The target was a DUF538 domain-containing protein from the grasses (Poaceae), or possibly one domain of it. Its site consisted of strands and adjoining loops, where exposed hydrophobic side chains lay beside polar and charged ones.

Target sequence: MASQAIESNRPGAEVFDGDAICRKKSVDLLEELGLPKGLLPMEDIQEFGYNRTTGFMWLVQRKKKVEHTFKKIKQTVSYAAEVTAFAEKGKLRKITGVKTKELMLWLSVVEVYVPEASPEKVTFKTGTGLSDSFDATAFALGE

Starting minibinder, 75 residues: NDAEVAEAIRRRATLRHQILTVILTAIRRYLEAGGEDDDENADVDVKGVTPEQIRYIIELHDYLTPFLKTYFPNQ

Modelled complex:
Amino acid sequence: MASQAIESNRPGAEVFDGDAICRKKSVDLLEELGLPKGLLPMEDIQEFGYNRTTGFMWLVQRKKKVEHTFKKIKQTVSYAAEVTAFAEKGKLRKITGVKTKELMLWLSVVEVYVPEASPEKVTFKTGTGLSDSFDATAFALGE
Amino acid sequence: NDAEVAEAIRRRATLRHQILTVILTAIRRYLEAGGEDDDENADVDVKGVTPEQIRYIIELHDYLTPFLKTYFPNQ
């Protein structure tokens, strides 16, 4: 479960509490990684943690589910109460707690990255193995 | 412009067809398991899928198959 992975990675991690600081610090991490700042439009964030030794990051929000529609690409993505991932330059991998809506059903998003050959793009990979790429501007803050 | 629009339509139709195929495979596995939802983190969330939704997904998949063959006969 996500909670077990969070607790395993908590020793040695930087941990922040409260929506304002968690939002700032998580956006700072996305920027550091070269990822669009608006990828994680979660609400009322209770906790953000990042373990630089393992690369593991997590966000805990009050609501069990937040749905966000990225208007430029007309895609609705849902964020669970606990979202976790392993962060590396240009990539979030082994994502948990994020799903994208396709044709009335939700598909797990497992990886998001900026392709080396196309730095203006962001590629989403679902657990099904299918991927799609979009203009990175679709995921800017406020989108 | 026309060539770019046709390619965008083809790419979107192809991806949609692939997504429907994966969804139908997940639905089939779910039904063969007796409708038991054994993982919230499954690749495709089929919990609570209705016969009406299944019929719609099948109809759309069946529409896209000949559409792609007719208008984009790319291998």

At the start, the binder's first helix lay against the target's Glu102, Leu103, Leu105, Leu107, Thr128, Leu130 and Asp132. A binder loop paired its backbone with the target strand at Trp106 and Ser108, and the second helix met target Met104. All structures and binding effects here were model predictions, and experiments might show otherwise. Each step edited the best binder so far, the incumbent, and edits were carried forward only where stated.

Step 1 made Ile19Val and Gln53Asn, and predicted affinity fell. In the first helix, Ile19 had rested against target Glu102 and Leu130, while Gln53 in the second had met target Met104. The variant could not be placed reliably. Both side chains became shorter, so lost reach was a plausible cause.

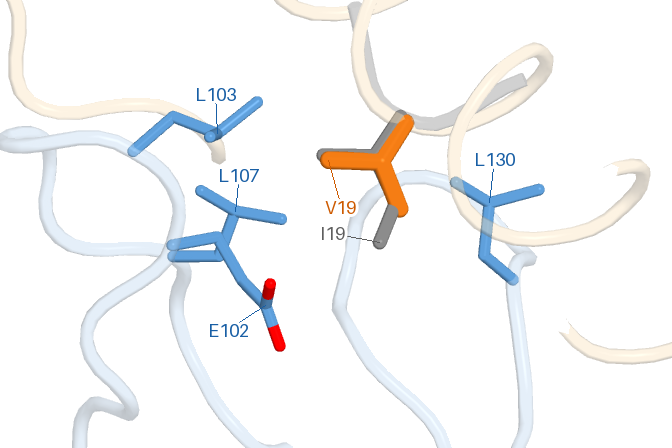
Ile19Val, with the old side chain in gray, the new one in orange, and target Glu102, Leu103, Leu107 and Leu130 in blue. Only one of the repeated predictions is pictured each time, with dashes for its possible hydrogen bonds; the text goes by what most predictions agree on, which may be fewer bonds.

Step 2, Val22Ile with Asp43His, scored about level with the incumbent. Ile22 touched target Thr128 and Leu130, as valine had. In the loop, His43 kept the backbone pairing with target Ser108 and added a hydrogen bond to it, but binder Glu40 and Ala42 lost their backbone hydrogen bonds to the target. Gains and losses may have cancelled.

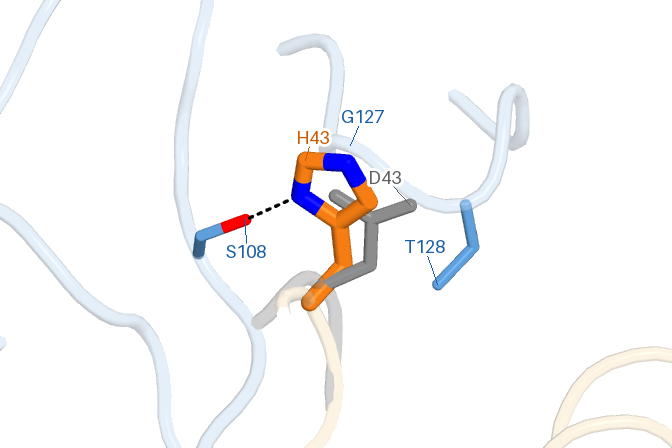
Asp43His beside target Ser108, Gly127 and Thr128.

In step 3, Gln18Phe and Asp45Tyr were predicted to destabilize the complex. Gln18 had lain against target Leu130, and the loop's Asp45 had paired with target Trp106 and formed a salt bridge with target Lys99. Tyrosine lacks the charge for that bridge, but no dependable structure emerged, and either edit could have been responsible.

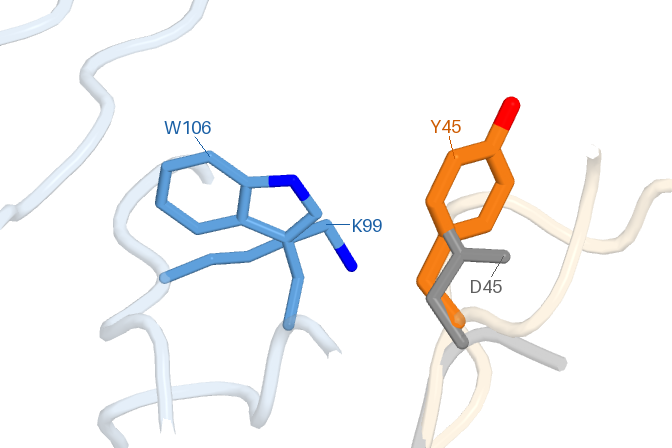
Asp45Tyr with target Lys99 and Trp106.

Step 4 combined Ile27Tyr and Ala42Glu, and the modelled interaction got weaker. Ile27 in the first helix had only grazed target Leu105, and Ala42 had bonded to target Ser108 through its backbone. Those contacts did not explain the loss, and the variant's placement was uncertain.

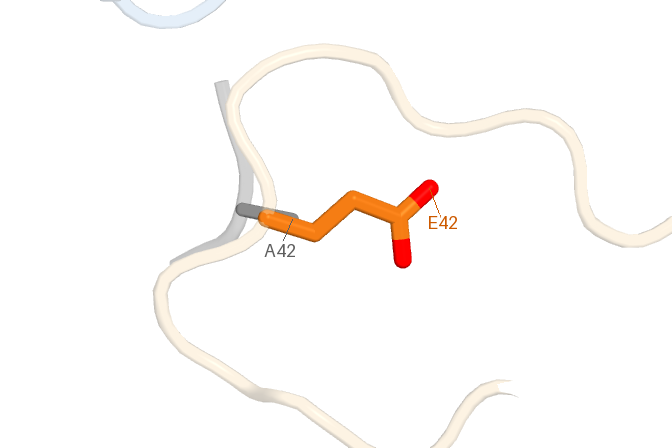
Ala42Glu, with no target residue near enough to draw.

With Arg16Ile and Val22Ile, step 5 scored below the incumbent. Arg16 had leaned on target Leu103, and Val22 on target Thr128 and Leu130, but the new contacts could not be established. Val22Ile had been tolerated in step 2, though with a different partner edit, so the cause remained open.

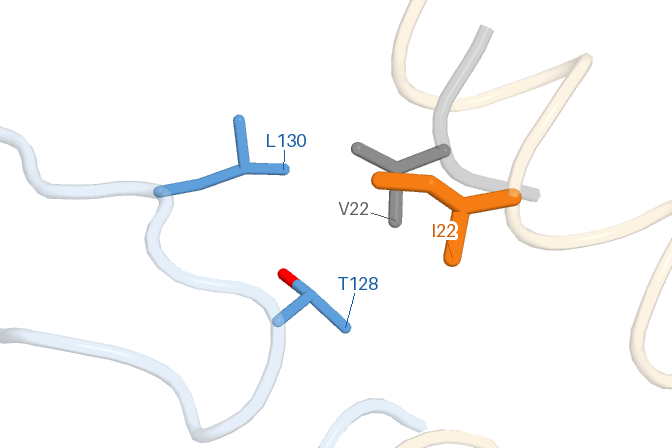
Val22Ile beside target Thr128 and Leu130.

Step 6 introduced Arg29Glu and Pro66Thr, and predicted affinity rose. Neither position held a lasting target contact before or after, and binder Glu40 lost its hydrogen bond to target Lys99, so the interface offered no explanation. Removing a proline may have steadied the second helix. Both edits were carried forward.

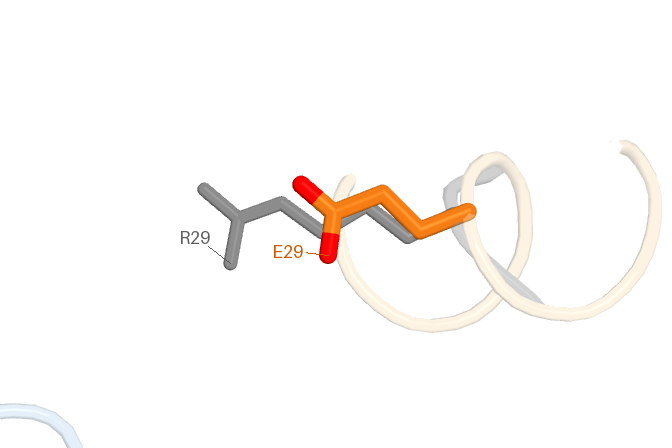
Arg29Glu, with no target residue close enough to show.

Step 7, Leu15Asn with Glu40Asp, was predicted to bind far worse. Leu15 in the first helix had contacted target Asp132, while Glu40 in the loop had only brushed target Lys99. No reliable complex was found. A short polar side chain at position 15 may have covered the target strand poorly, although the loop edit could also have contributed.

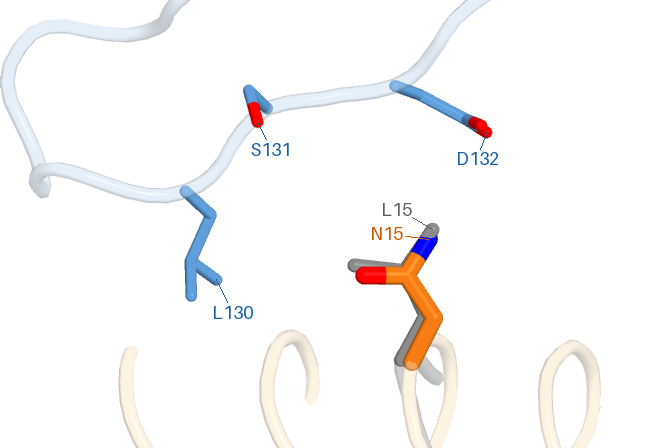
Leu15Asn near target Leu130, Ser131 and Asp132.

In step 8, Leu15Arg and Phe67Tyr left predicted affinity about unchanged. Arg15 formed a salt bridge with target Asp132 and a hydrogen bond to the backbone of target Ser131, while binder Gln18 lost contact with target Leu130. Position 67 stayed outside the interface. The new polar bonds may only have repaid the cost of drawing charged groups out of water.

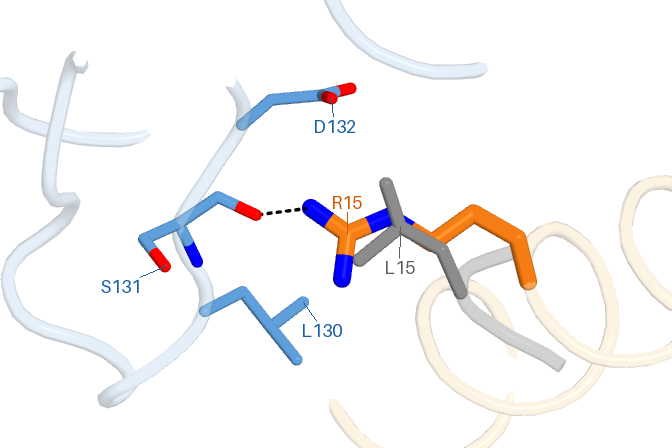
Leu15Arg near target Leu130, Ser131 and Asp132.

Step 9 paired Leu15Arg with Arg16Ile and also scored about level. Arg15 made the same bonds, while packing shifted elsewhere. Arg16 had only skimmed target Leu103 in this incumbent, and Ile16 made no lasting contact, suggesting that position 16 mattered little in this setting.

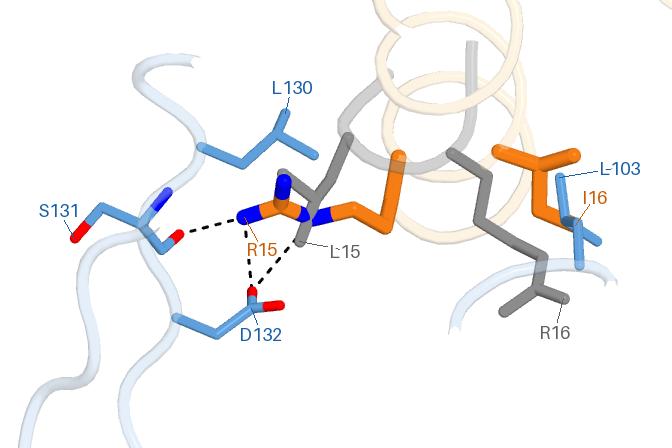
Leu15Arg and Arg16Ile with target Leu103, Leu130, Ser131 and Asp132.

Step 10 made Asn41Asp and Tyr56Phe, and the modelled interaction held steady. Loop position 41 gave up only a glancing contact with target Ser108. Phe56 lay against target Met104 as tyrosine had, which suggested that the hydroxyl was dispensable.

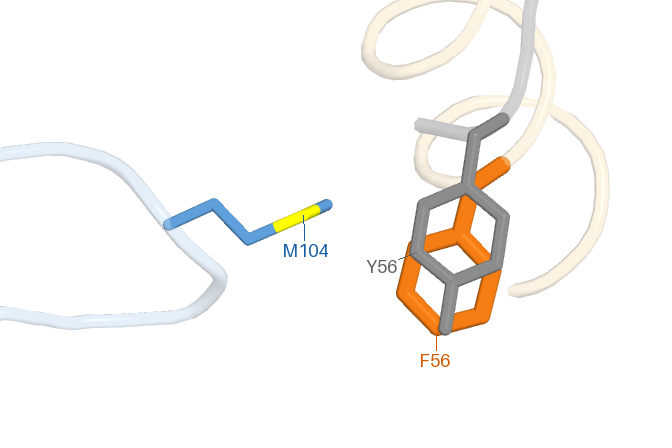
Tyr56Phe beside target Met104.

In step 11, Ile19Leu and Ile57Tyr were predicted to stabilize the complex greatly. Leu19 kept target Glu102 and Leu130 and also reached Leu103 and Leu107, perhaps because branching farther from the backbone suited this leucine cluster. In the second helix, Ile57 had touched target Met104; Tyr57 spread across Leu103, Met104 and Leu105 and hydrogen bonded to the Leu103 backbone. Both edits added contacts, so neither could take sole credit, and both were kept.

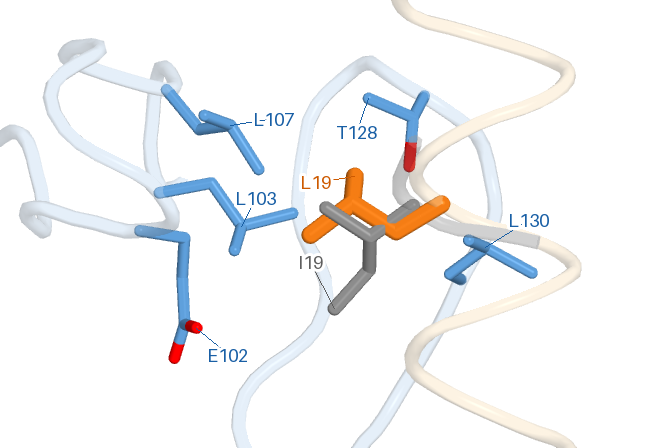
Ile19Leu among target Glu102, Leu103, Leu107, Thr128 and Leu130.

Step 12, Leu15Phe with Val44Leu, scored above the incumbent. Leu15 had by then only grazed target Leu130, Ser131 and Asp132, whereas the broader ring lay against these and Glu102. Leu44 touched target Leu105 and Leu107, like valine. Binder Arg12 gained salt bridges with target Glu102 and Asp132, and binder Arg11 reached Asp132, gains that may have outweighed the loop's lost backbone bond to target Trp106. Both edits entered the incumbent.

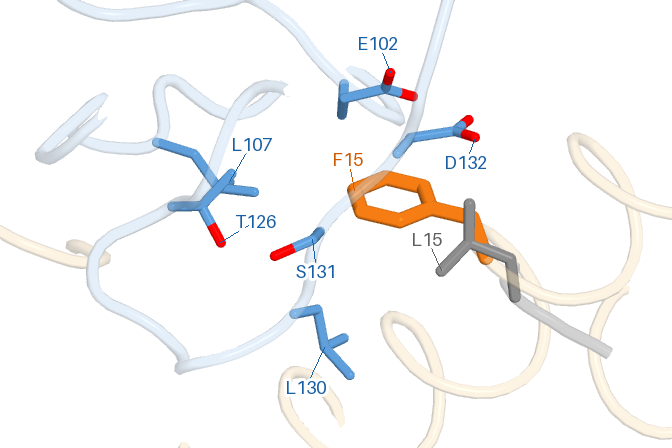
Leu15Phe with target Glu102, Leu107, Thr126, Leu130, Ser131 and Asp132.

After Gln18Met and Val46Ile in step 13, predicted affinity was much the same. Met18 met target Leu130 as glutamine had, and loop position 46 still only brushed target Leu105. The more hydrophobic side chains found no new partners.

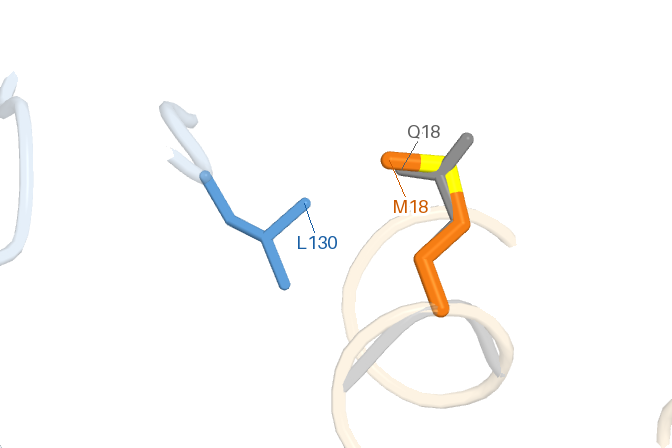
Gln18Met beside target Leu130.

Step 14 made Arg12Ile and Phe15Trp, and predicted affinity fell sharply. Isoleucine could not replace Arg12's salt bridges with target Glu102 and Asp132, and tryptophan may have been too bulky for the space Phe15 had filled beside them. The variant had no trustworthy placement, so these explanations remained tentative.

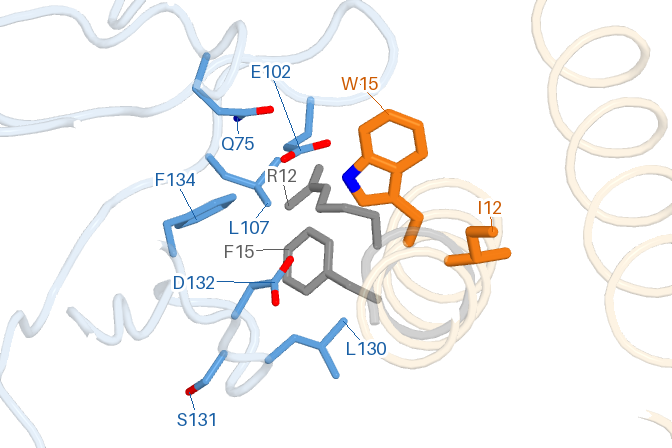
Phe15Trp and Arg12Ile laid onto the earlier design's pose, with target residues including Glu102, Leu130, Asp132 and Phe134.

With Arg11Ala and Leu19Gly in step 15, the modelled interaction got much weaker. Ala11 lost arginine's contacts with target Asp132 and Ser133, and Gly19 scarcely reached target Leu103 and Leu130, where leucine had sat closely. Glycine probably left a gap in the hydrophobic cluster and may also have loosened the helix.

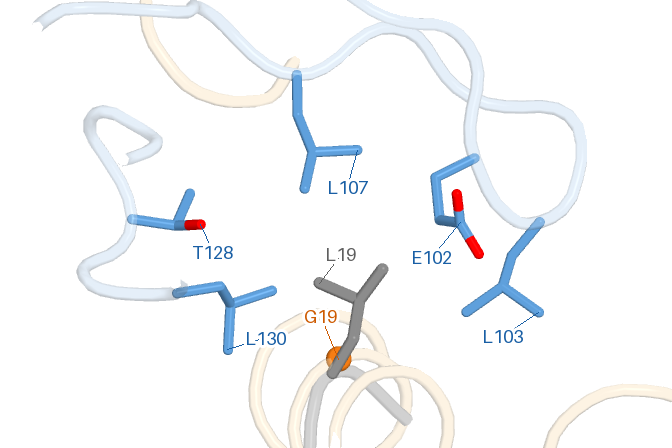
Leu19Gly among target Glu102, Leu103, Leu107, Thr128 and Leu130.

Step 16, Phe15Arg with Leu19Ile, scored far below the incumbent. Arg15 formed a salt bridge with target Asp132 but lost the ring's other contacts, and binder Arg12 lost its salt bridges. Ile19 no longer reached target Leu107 or Leu130. Arginine had earlier been tolerated in place of leucine, but apparently could not stand in for phenylalanine here.

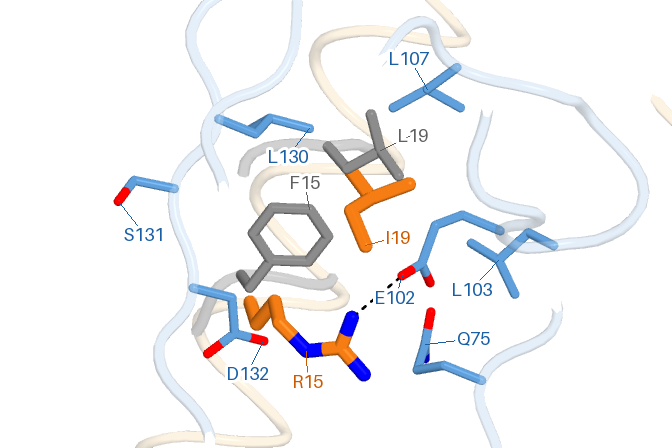
Phe15Arg and Leu19Ile with target residues including Glu102, Leu103, Leu107, Leu130 and Asp132.

In step 17, the variant carrying Arg12Ser and Ala42Gln was predicted to bind worse. Ser12 retained neither the salt bridges with target Glu102 and Asp132 nor the contact with Phe134, while Gln42 merely brushed target Lys99. The lost charge pairing seemed the likelier cause.

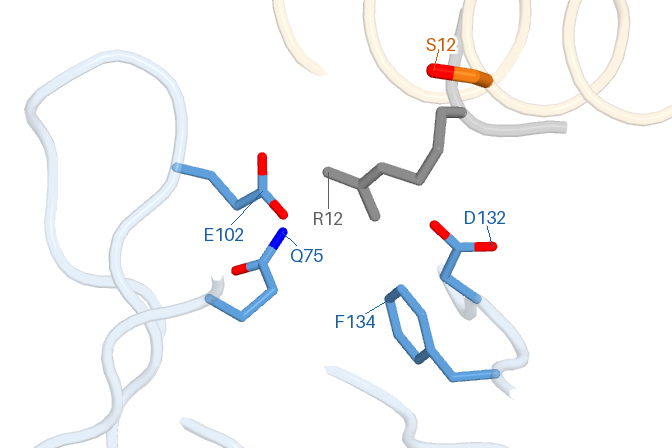
Arg12Ser near target Gln75, Glu102, Asp132 and Phe134.

Leu19Ala and Ile23Val, in step 18, were predicted to destabilize the complex severely. Ala19 kept only a faint contact with target Leu130, and Val23 held target Leu105 but lost Leu103. Binder Asp43 and Tyr57 also lost hydrogen bonds to the target backbone, suggesting that trimming the first helix's hydrophobic face disturbed the wider interface.

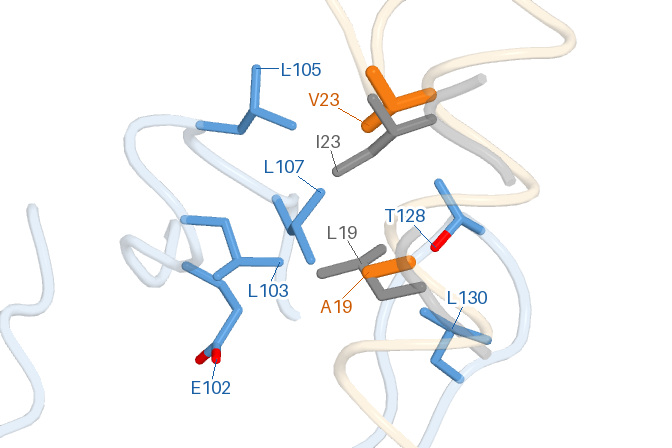
Leu19Ala and Ile23Val with target residues including Leu103, Leu105, Leu107 and Leu130.

Step 19 combined Phe15Arg and Leu44Val, and predicted affinity fell. Arg15 again paired with target Asp132 while binder Arg12 lost its salt bridges, as though the arginines competed. Val44 lost target Leu105, but the loop regained backbone hydrogen bonds to target Trp106 and Ser108. These bonds, or the retained Leu19, may explain why the drop was smaller than in step 16.

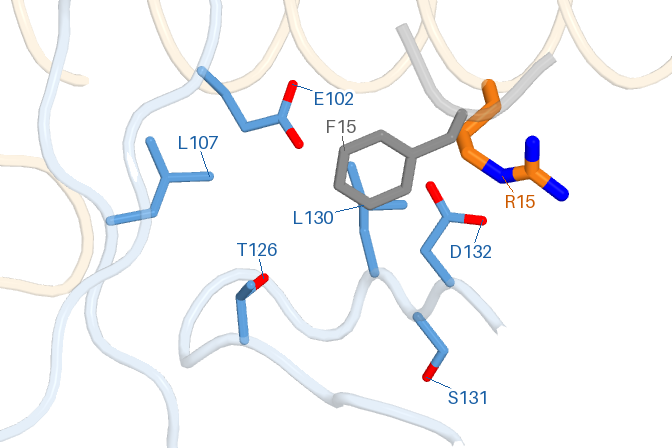
Phe15Arg with target Glu102, Leu107, Thr126, Leu130, Ser131 and Asp132.

The best design was the one from step 12, carrying Leu15Phe, Ile19Leu, Arg29Glu, Val44Leu, Ile57Tyr and Pro66Thr. It was predicted to bind far better than the starting binder, and its interface was modelled with confidence.

Final sequence: NDAEVAEAIRRRATFRHQLLTVILTAIREYLEAGGEDDDENADLDVKGVTPEQIRYYIELHDYLTTFLKTYFPNQ

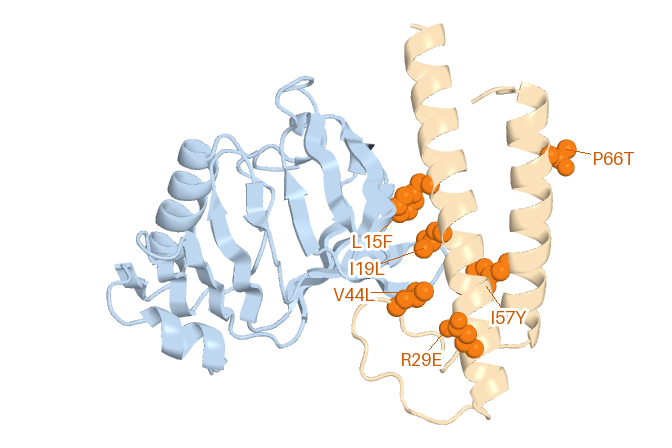
The whole final complex, with the target in pale blue, the binder in pale orange and side chains that differ from the start as orange spheres.

Because edits came in pairs, preferences at single positions were inferences. The predictions favored a helix that covered the target's Leu103, Leu105, Leu107 and Leu130, with leucine at binder position 19 supported by Leu20 and Ile23. They favored phenylalanine at 15, next to an arginine at 12 that paired with target Glu102 and Asp132. In the loop, Asp43 bonded backbone to backbone with target Ser108, and Leu44 joined the hydrophobic cluster. The favored second helix set aromatic rings at 56 and 57 against target Met104, with Tyr57 also bonding to the target backbone. Changes at the fringe, such as positions 41 and 46, made little predicted difference. The predictions argued against smaller or beta-branched side chains at 19, against replacing Phe15 with arginine or tryptophan, and against removing the positive charge at 12.